# A minibinder against a YbaB/EbfC family protein

The target is a YbaB/EbfC family DNA-binding protein from Actinomycetes.

Target sequence: MSGPGTSLAASLLARVRKQRDLMQSLAEHTAAVSVRVTSRDQSVSAEVDAHGALSGLWLGSSAARLGADVLAKLIVDTAQEAARHAMERHAFLFKEFNARMAELEKTPLTCWDGSTFVPGEDPDAEKDAREVAGSPEDPAK

Starting binder sequence: VKSAFEIVQEIQEAFVEVYDAMIEILAEIIKSFEEHDDGDGSDDEKKEEILDKILKKFARNINKLFKKFKRKFAKILK

Computed backbone of the complex, before any changes:
């Protein structure tokens, strides 16, 4: 027989598949990060990829009037701003991912006997392991 | 030379591969218990209890693995 829609086996397998899909989605979305920034005077636009590397550079018609030193500095500043935004995008994606994983951790799993089990009962399990294993003096014990 | 982001991506890809392997192992464990169904009915209840104990341990280990992932990710973003 079946029964299995409520079994721990089916529920756990489904959860691990969802966790795997969330990790894959995070990897895909972070790899697709691309940010373009335009300088205030609109003479420079810079684009960076997910690595923060310059992937595009556009100079407006007024850029030549800035002179080489001013233009070079503006290019660097604009690319650095794009890289900062790319890092912010990564942080946002990771925050969203953690929230969705936390929701899965909090959801109880149903055991064969109808009782519920939450694997993320961390504080007690981690604390117990620490107290037994990690007391600097006690394991003199 | 690898950037911090490249290291993060490698960690993400490695953990997806670990999750895929865990899914395969979990499916094999479940299938193994289904295929050894003989004997009387009291054995069936003991088998379900044993399977649940294995699955609870597996679930706790998955939770620990995810905590390692979060720590590695946070360390790189420092």
């Amino acid at each position: 027989m079946s029964g299995p829609g409520t079994s721990l086996a089916a529920s756990l397998l489904a959860r691990v598949r969802k966790q795997r899909d969330l990790m894959q989605s995070l990897a895909e979305h972070t790899a697709a990060v691309s940010v373009r920034v335009t300088s205030r005077d609109q003479s420079v636009s810079a684009e960076v990829d997910a690595h923060g590397a310059l992937s595009g550079l556009w100079l407006g018609s007024s850029a030549a009037r800035l002179g080489a030193d001013v233009l070079a500095k503006l290019i660097v500043d604009t690319a650095q701003e794009a890289a900062r935004h790319a890092m912010e995008r990564h942080a946002f994606l990771f925050k969203e991912f953690n929230a969705r994983m936390a929701e899965l951790e909090k959801t109880p799993l149903t055991c064969w006997d109808g009782s519920t089990f939450v694997p993320g009962e961390d504080p007690d399990a981690e604390k117990d392991a620490r107290e037994v294993a990690g007391s600097p003096e006690d394991p003199a014990k | 030379v690898k950037s911090a982001f490249e290291i993060v991506q490698e960690i993400q890809e490695a953990f997806v591969e670990v999750y895929d392997a865990m899914i395969e192992i979990l499916a094999e464990i479940i299938k193994s218990f289904e295929e050894h169904d003989d004997g009387d009915g009291s054995d069936d209840e003991k088998k379900e209890e044993i399977l649940d104990k294995i699955l609870k341990k597996f679930a706790r280990n998955i939770n620990k693995l995810f905590k390692k992932f979060k720590r590695k990710f946070a360390k790189i973003l420092k």

Every structure and effect on binding described here came from computation, with no experiment behind it.

## Binder position 19 and the second helix

Trial 1 made Y19F, E48L and F69Y in the starting binder, the first incumbent. In its first helix, Y19 lay against target V16, Q19, R20 and M23. In its second, E48 touched target W112, and F69 met target M23 and F97. Computed binding went down sharply, and the mutations were discarded. F19 kept only R20 and M23, while L48 and Y69 retained their partners. A misplaced or missing hydroxyl may have mattered, but no mutation was isolated.

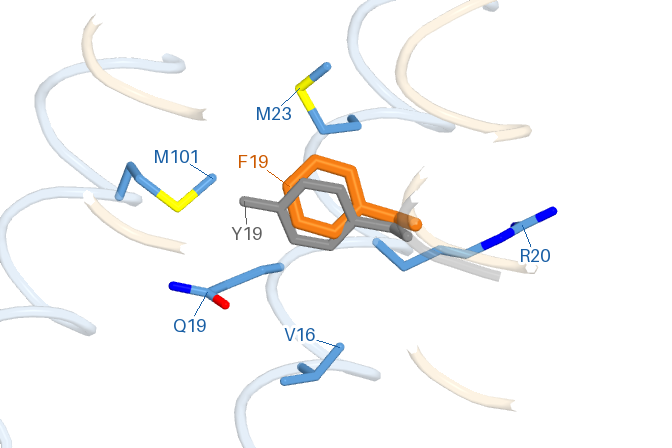
Y19F beside target V16, Q19, R20 and M23, with the old side chain gray, the new one orange and the target's residues blue. Each close-up shows one of several predicted models, with close polar atoms joined by dashes; the text counts only contacts that most of the models share.

Trial 2 combined E48D, I62V and K67R in the second helix, where E48 touched target W112, I62 touched target V16, and K67 formed a salt bridge with target D122. The predicted effect was neutral, so the incumbent stayed. D48 still reached W112, V62 only grazed the target, and R67 lost the bridge, suggesting that this ion pair contributed little.

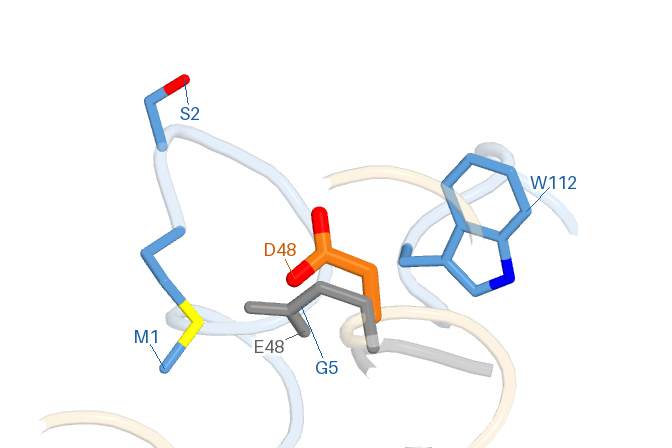
E48D near target G5 and W112.

Trial 3 paired Y19E, at the ring resting on target V16, Q19, R20 and M23, with R71E, at a position without lasting target contact. The design underperformed badly in silico and was dropped. E19 touched only R20, and E71 remained free. A short, charged side chain probably could not cover the nonpolar surface that the ring had.

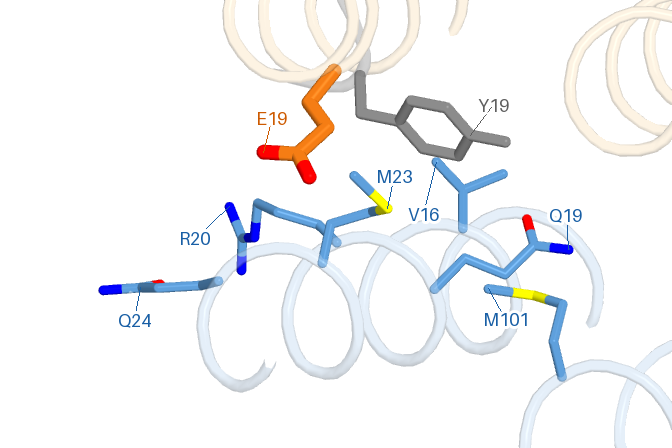
Y19E among target V16, Q19, R20 and M23.

Trial 4 introduced K56L and K70Y into the second helix. K56 had rested on target F117, while K70 skimmed target F94 and N98. The pair was inferior by the score and was not kept. Yet L56 added target L8 and C111, and Y70 settled against F94 and N98. Binder A59 lost target P119, but the contacts offered no clear explanation.

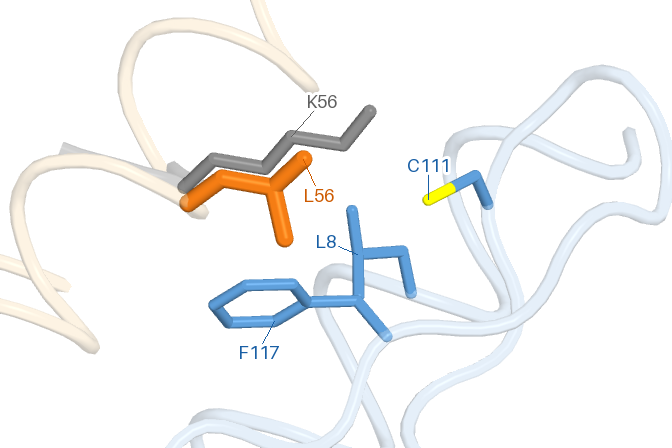
K56L beside target L8, C111 and F117.

Trial 5 joined Y19N to K56L, replacing the ring beside target M23 and the lysine on target F117. The predicted effect was strongly negative, and the incumbent stood. N19 hydrogen-bonded to target Q19 but left M23, and binder A59 lost target F117 and P119. A hydrogen bond was apparently a poor substitute for the ring's broad face, although L56 may have shared the blame.

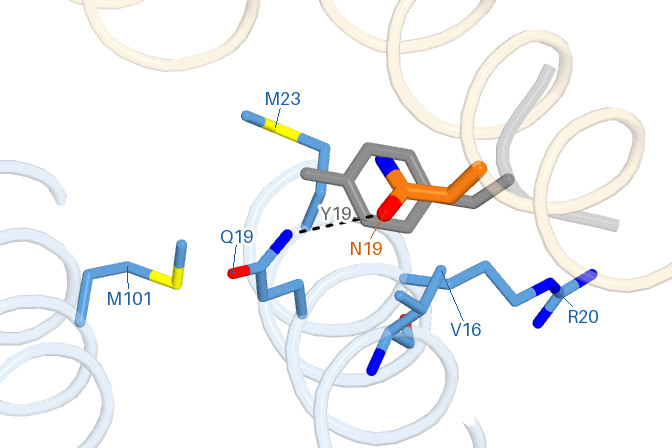
Y19N among target V16, Q19, R20 and M23.

## The surfaces around target F97 and P119

Trial 6 made E48K, F66L and F73I along the second helix. E48 had touched target W112, F66 target M23, F97 and M101, and F73 target F94. This design outperformed the incumbent in silico and replaced it, carrying all three mutations forward. K48 and I73 kept their partners, while L66 lay against target M101 and E105. Binder K70 gained a salt bridge with E105, and binder Y19 a hydrogen bond to target Q19. Smaller hydrophobic side chains may have let the helix settle better, though the credit could not be divided.

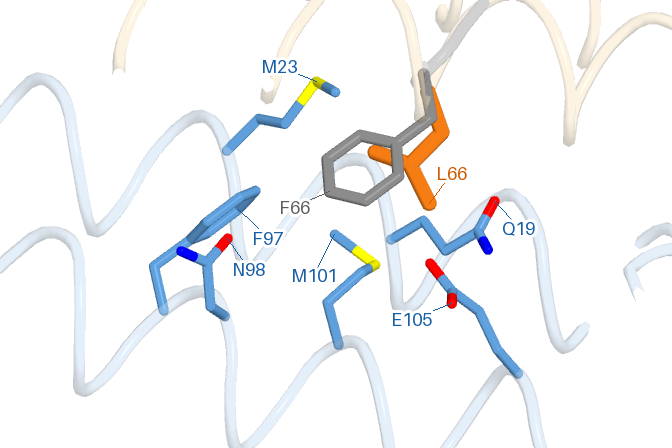
F66L near target M23, F97, M101 and E105.

Trial 7 tried F5M, Y19F and L55I. Near the binder's N-terminus, F5 touched target H51, M87 and H90. Y19 donated or accepted its hydrogen bond with target Q19, and L55 met target L8 and A9. Computed binding held level, and nothing was adopted. M5 lost H51, I55 added target L12, and F19 kept all four of the tyrosine's packing partners. The hydroxyl thus seemed dispensable here, making Y19F a less likely sole cause of the drop in trial 1.

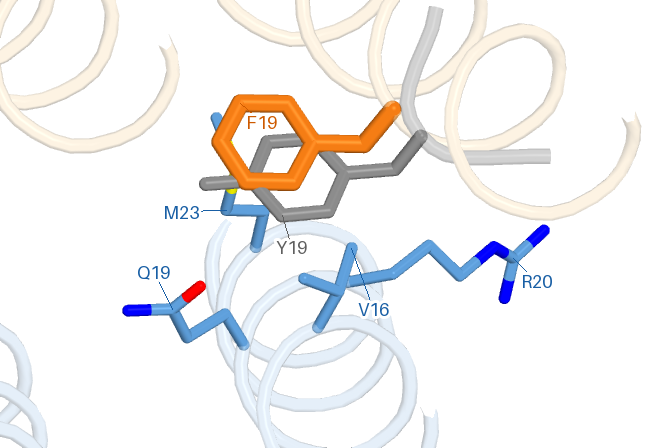
Y19F against target V16, Q19, R20 and M23.

Trial 8 brought N63K and F69Q to the second helix, where N63 touched target P119 and F69 spanned target M23, L26 and F97. Computed binding went down, leaving the incumbent in place. K63 added a hydrogen bond to the P119 backbone, but Q69 retained only M23. Putting a polar amide into that hydrophobic cluster was the likelier cost.

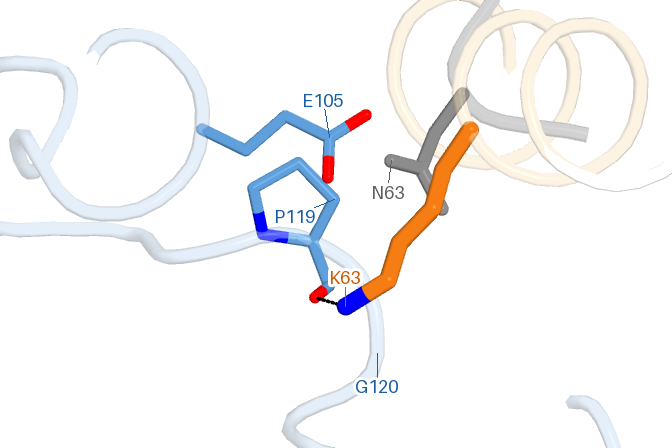
N63K near target E105, P119 and G120.

Trial 9 combined L26G, R60E and L77K. Binder L26 had leaned on target L12 and L13, R60 had brushed target F117 and P119, and L77 had met target H90 and F94. The variant was inferior by the score and was set aside. E60 hydrogen-bonded to the backbone of target G120, but G26 and K77 hardly reached the target. Losing two leucine contacts probably outweighed that bond, and glycine also tends to destabilize helices.

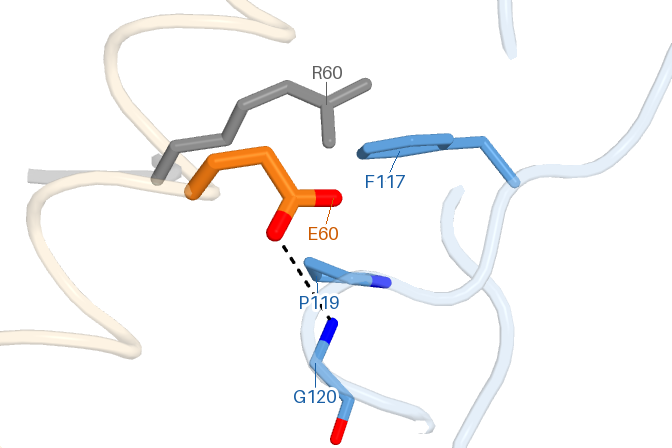
R60E beside target F117, P119 and G120.

## The middle of the interface and its edges

Trial 10 made Y19E and I23Q one helical turn apart. Both original residues had touched target V16 and R20, with Y19 also covering target Q19 and M23, and I23 target R17. The predicted effect was heavily negative, and both were rejected. The binder shifted on the target, Q23 found no stable partner, and binder F5 lost target M87 and H90. E19 did form a salt bridge with R20, but charge pairing apparently could not replace nonpolar packing.

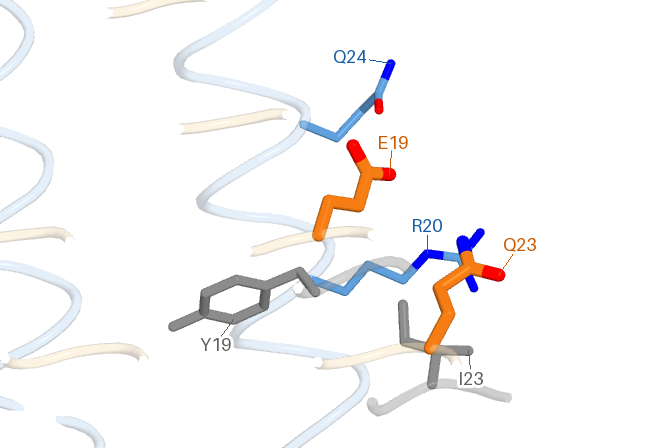
Y19E and I23Q near target R20 and Q24, with the old binder overlaid on the new pose.

Trial 11 tested E6R and K48T at opposite ends of the interface, where E6 touched target H51 and K48 touched target W112. The design tied by the score, so the incumbent remained. Both replacements kept those partners, suggesting that neither edge position depended on a particular charge.

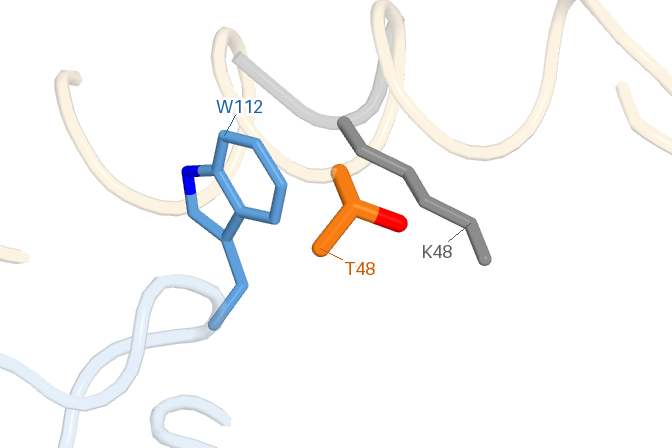
K48T beside target W112.

Trial 12 paired I30T with F69L. In the first helix, I30 had met target A9 and L13, while F69 covered target M23, L26 and F97. The pair underperformed in silico and was dropped. T30 kept only A9, and L69 only M23. Leucine lost the same partners as glutamine had, so position 69 seemed to need phenylalanine's reach as well as its hydrophobicity, although I30T could also have contributed.

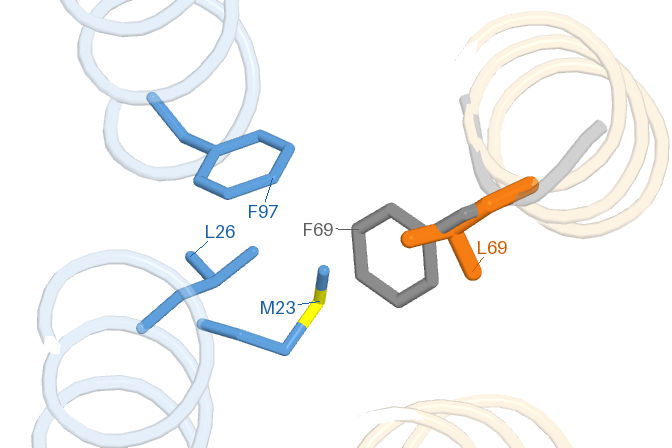
F69L among target M23, L26 and F97.

Trial 13 made E6Q, beside target H51, and R60N, where arginine had lightly touched target F117 and P119. Computed binding was essentially unchanged, and neither mutation was retained. Q6 stayed on H51, and N60 hydrogen-bonded to the backbone of target G120. Such an exposed bond probably gains little over the bonds to water that it replaces.

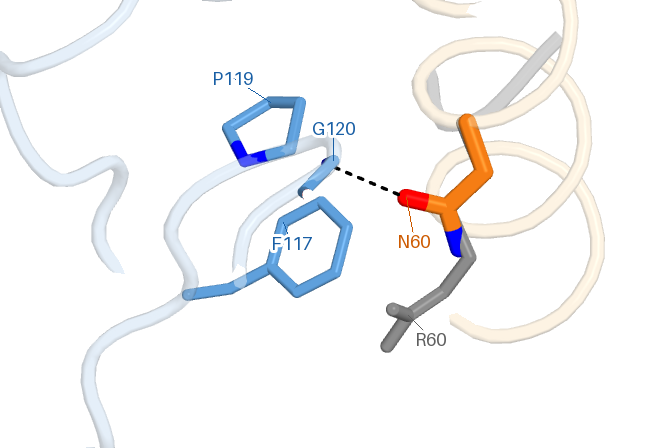
R60N near target F117, P119 and G120.

Trial 14 introduced E13K, I23L and K70E. E13 had no regular partner, I23 lay on target V16, R17 and R20, and K70 touched target M101 while pairing with target E105. The predicted effect was negligible, and the incumbent stayed. K13 remained free, and L23 preserved the isoleucine's contacts. E70 put a like charge near E105, but binder K67 took over the salt bridge, perhaps offsetting the repulsion.

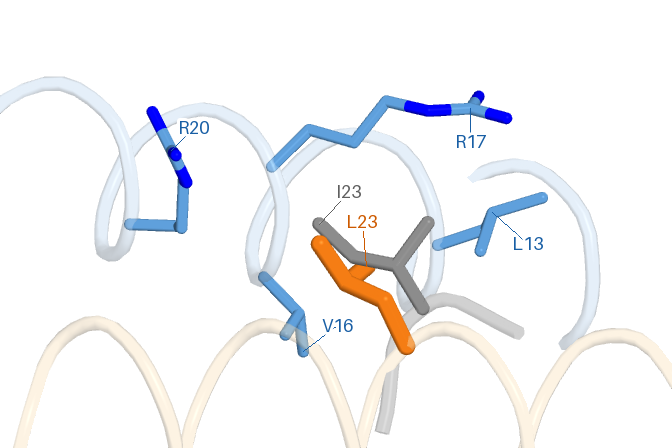
I23L beside target L13, V16, R17 and R20.

## The target's H51 loop and neighboring helices

Trial 15 changed adjacent residues with F5Y and E6K. Both had touched target H51, and F5 also met target M87 and H90. The design performed on a par with the incumbent in silico and was not adopted. All those contacts survived, suggesting that position 5 had room for a hydroxyl and that position 6 was indifferent to charge.

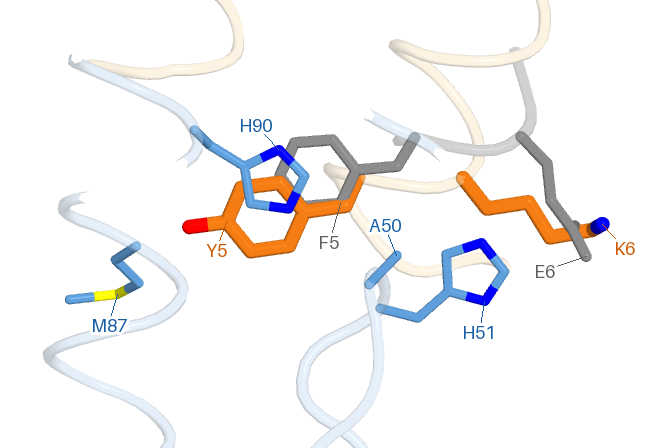
F5Y and E6K near target A50, H51, M87 and H90.

Trial 16 combined Q9L and K70Q. In the first helix, Q9 only grazed target A31 and H51, while K70 touched target M101 and bridged to target E105. Computed binding went up, and the design became the incumbent with both mutations. L9 nestled against target T30, A31, A50 and H51, and Q70 traded the salt bridge for a hydrogen bond to target N98. Leucine plausibly filled an underused, largely nonpolar hollow, though its effect was not separated from that of Q70.

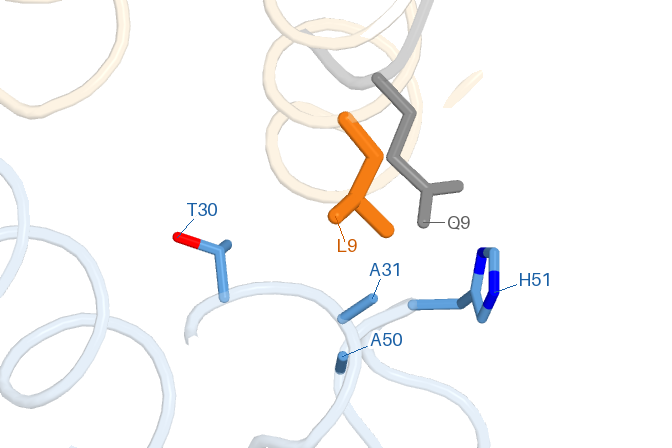
Q9L among target T30, A31, A50 and H51.

Trial 17 made Q12N and F69Q. Binder Q12 had rested on target L26, A27 and T30, and F69 on target M23, L26 and F97. The predicted effect was negative, so the incumbent held. N12 kept L26 and A27 and hydrogen-bonded to T30, whereas Q69 again retained only M23. The repeated loss pointed to the missing ring as the main cost.

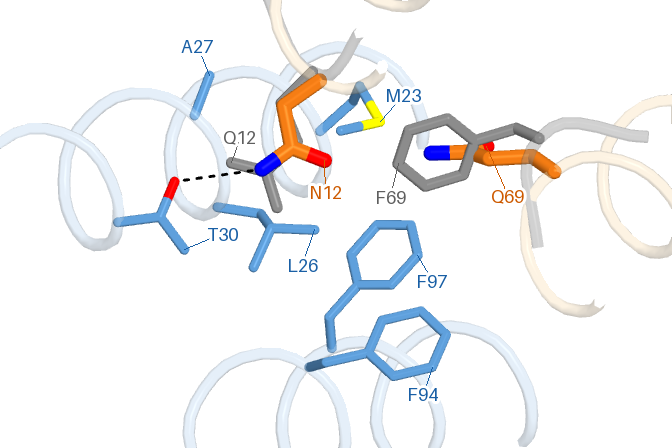
Q12N and F69Q near target M23, L26, A27, T30 and F97.

Trial 18 tried L9Y, E13P and A59Q. L9 had occupied the hollow at target T30, A31, A50 and H51, E13 lacked a steady partner, and A59 sat against target L12, F117 and P119. The variant underperformed in silico and was discarded. Y9 kept only H51, Q59 kept only L12, and P13 still had no partner. Both larger side chains may have been too bulky for their sites, and proline could have distorted the first helix.

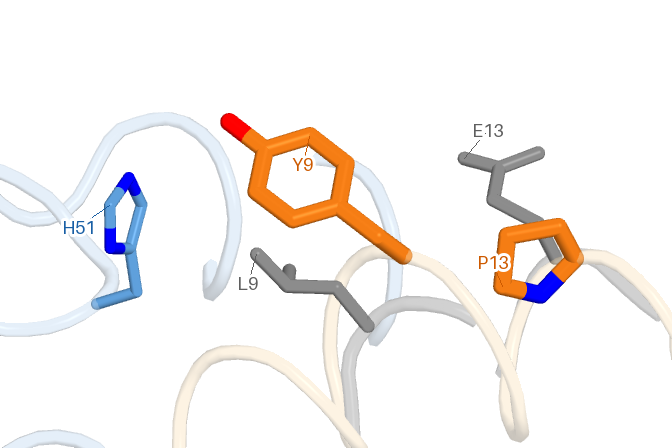
L9Y and E13P near target H51, with the old binder overlaid on the new pose.

Trial 19 combined S3A, I23M and L55I. In the binder's N-terminal loop, S3 hydrogen-bonded to the backbone of target H51. I23 met target V16, R17 and R20, and L55 met target L8, A9 and L12. The design was inferior by the score, and the incumbent remained. A3 lost its contact, M23 in the binder added target L13, and I55 kept its partners. Since L55I had appeared in a neutral trial, the lost hydrogen bond or methionine's flexibility seemed more likely responsible.

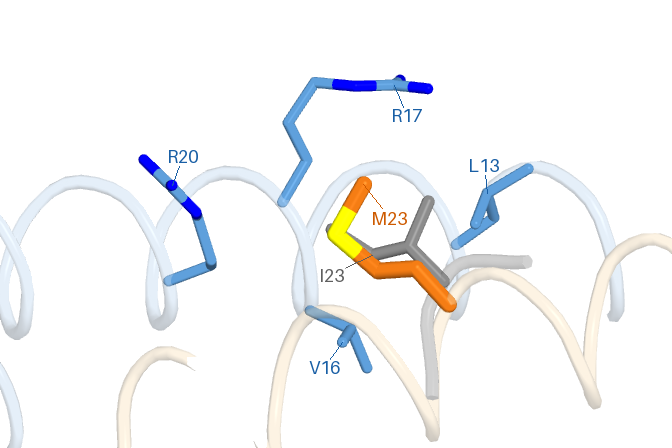
I23M beside target L13, V16, R17 and R20.

## The whole interface

The best design came from trial 16 and carried Q9L, E48K, F66L, K70Q and F73I. It was far superior to the start by the score, and its interface was predicted with confidence.

Final binder sequence: VKSAFEIVLEIQEAFVEVYDAMIEILAEIIKSFEEHDDGDGSDDEKKKEILDKILKKFARNINKLLKKFQRKIAKILK

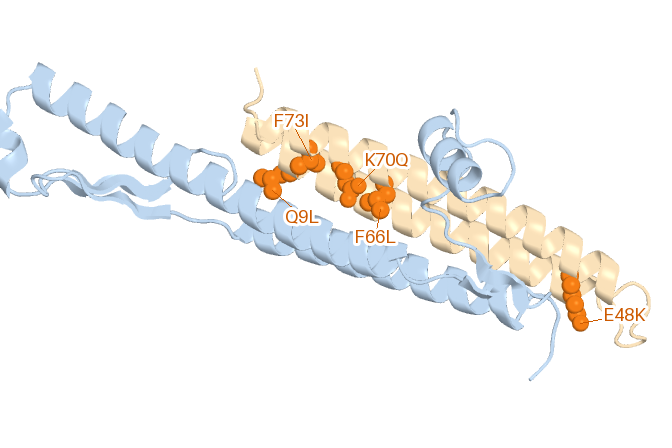
The final complex, with the target pale blue, the binder pale orange and side chains differing from the start as orange spheres.

The predictions favored a long, mostly hydrophobic contact surface across both binder helices, though every lesson came from combined mutations. At its center, they favored an aromatic ring at binder position 19, over target V16 through M23, and phenylalanine at 69, spanning target M23, L26 and F97. Isoleucine or leucine suited position 23.

Near the target's H51 loop, the preferred binder residues were serine at 3, a large hydrophobic side chain at 5 and leucine at 9. Toward target L8 through L13, they were aliphatic residues at 26, 30 and 55 and a small alanine at 59. Along target H90 through M101, the best design used L66, I73 and L77, with Q70 bonding to target N98. Binder positions 6, 48 and 60 accepted several polar or charged residues.

The predictions disfavored designs with small polar or charged residues at 19, any tested replacement at 69, bulky residues at 9 and 59, or glycine or proline within the first helix. An added hydrogen bond or salt bridge generally did not make up for lost hydrophobic packing in computed binding.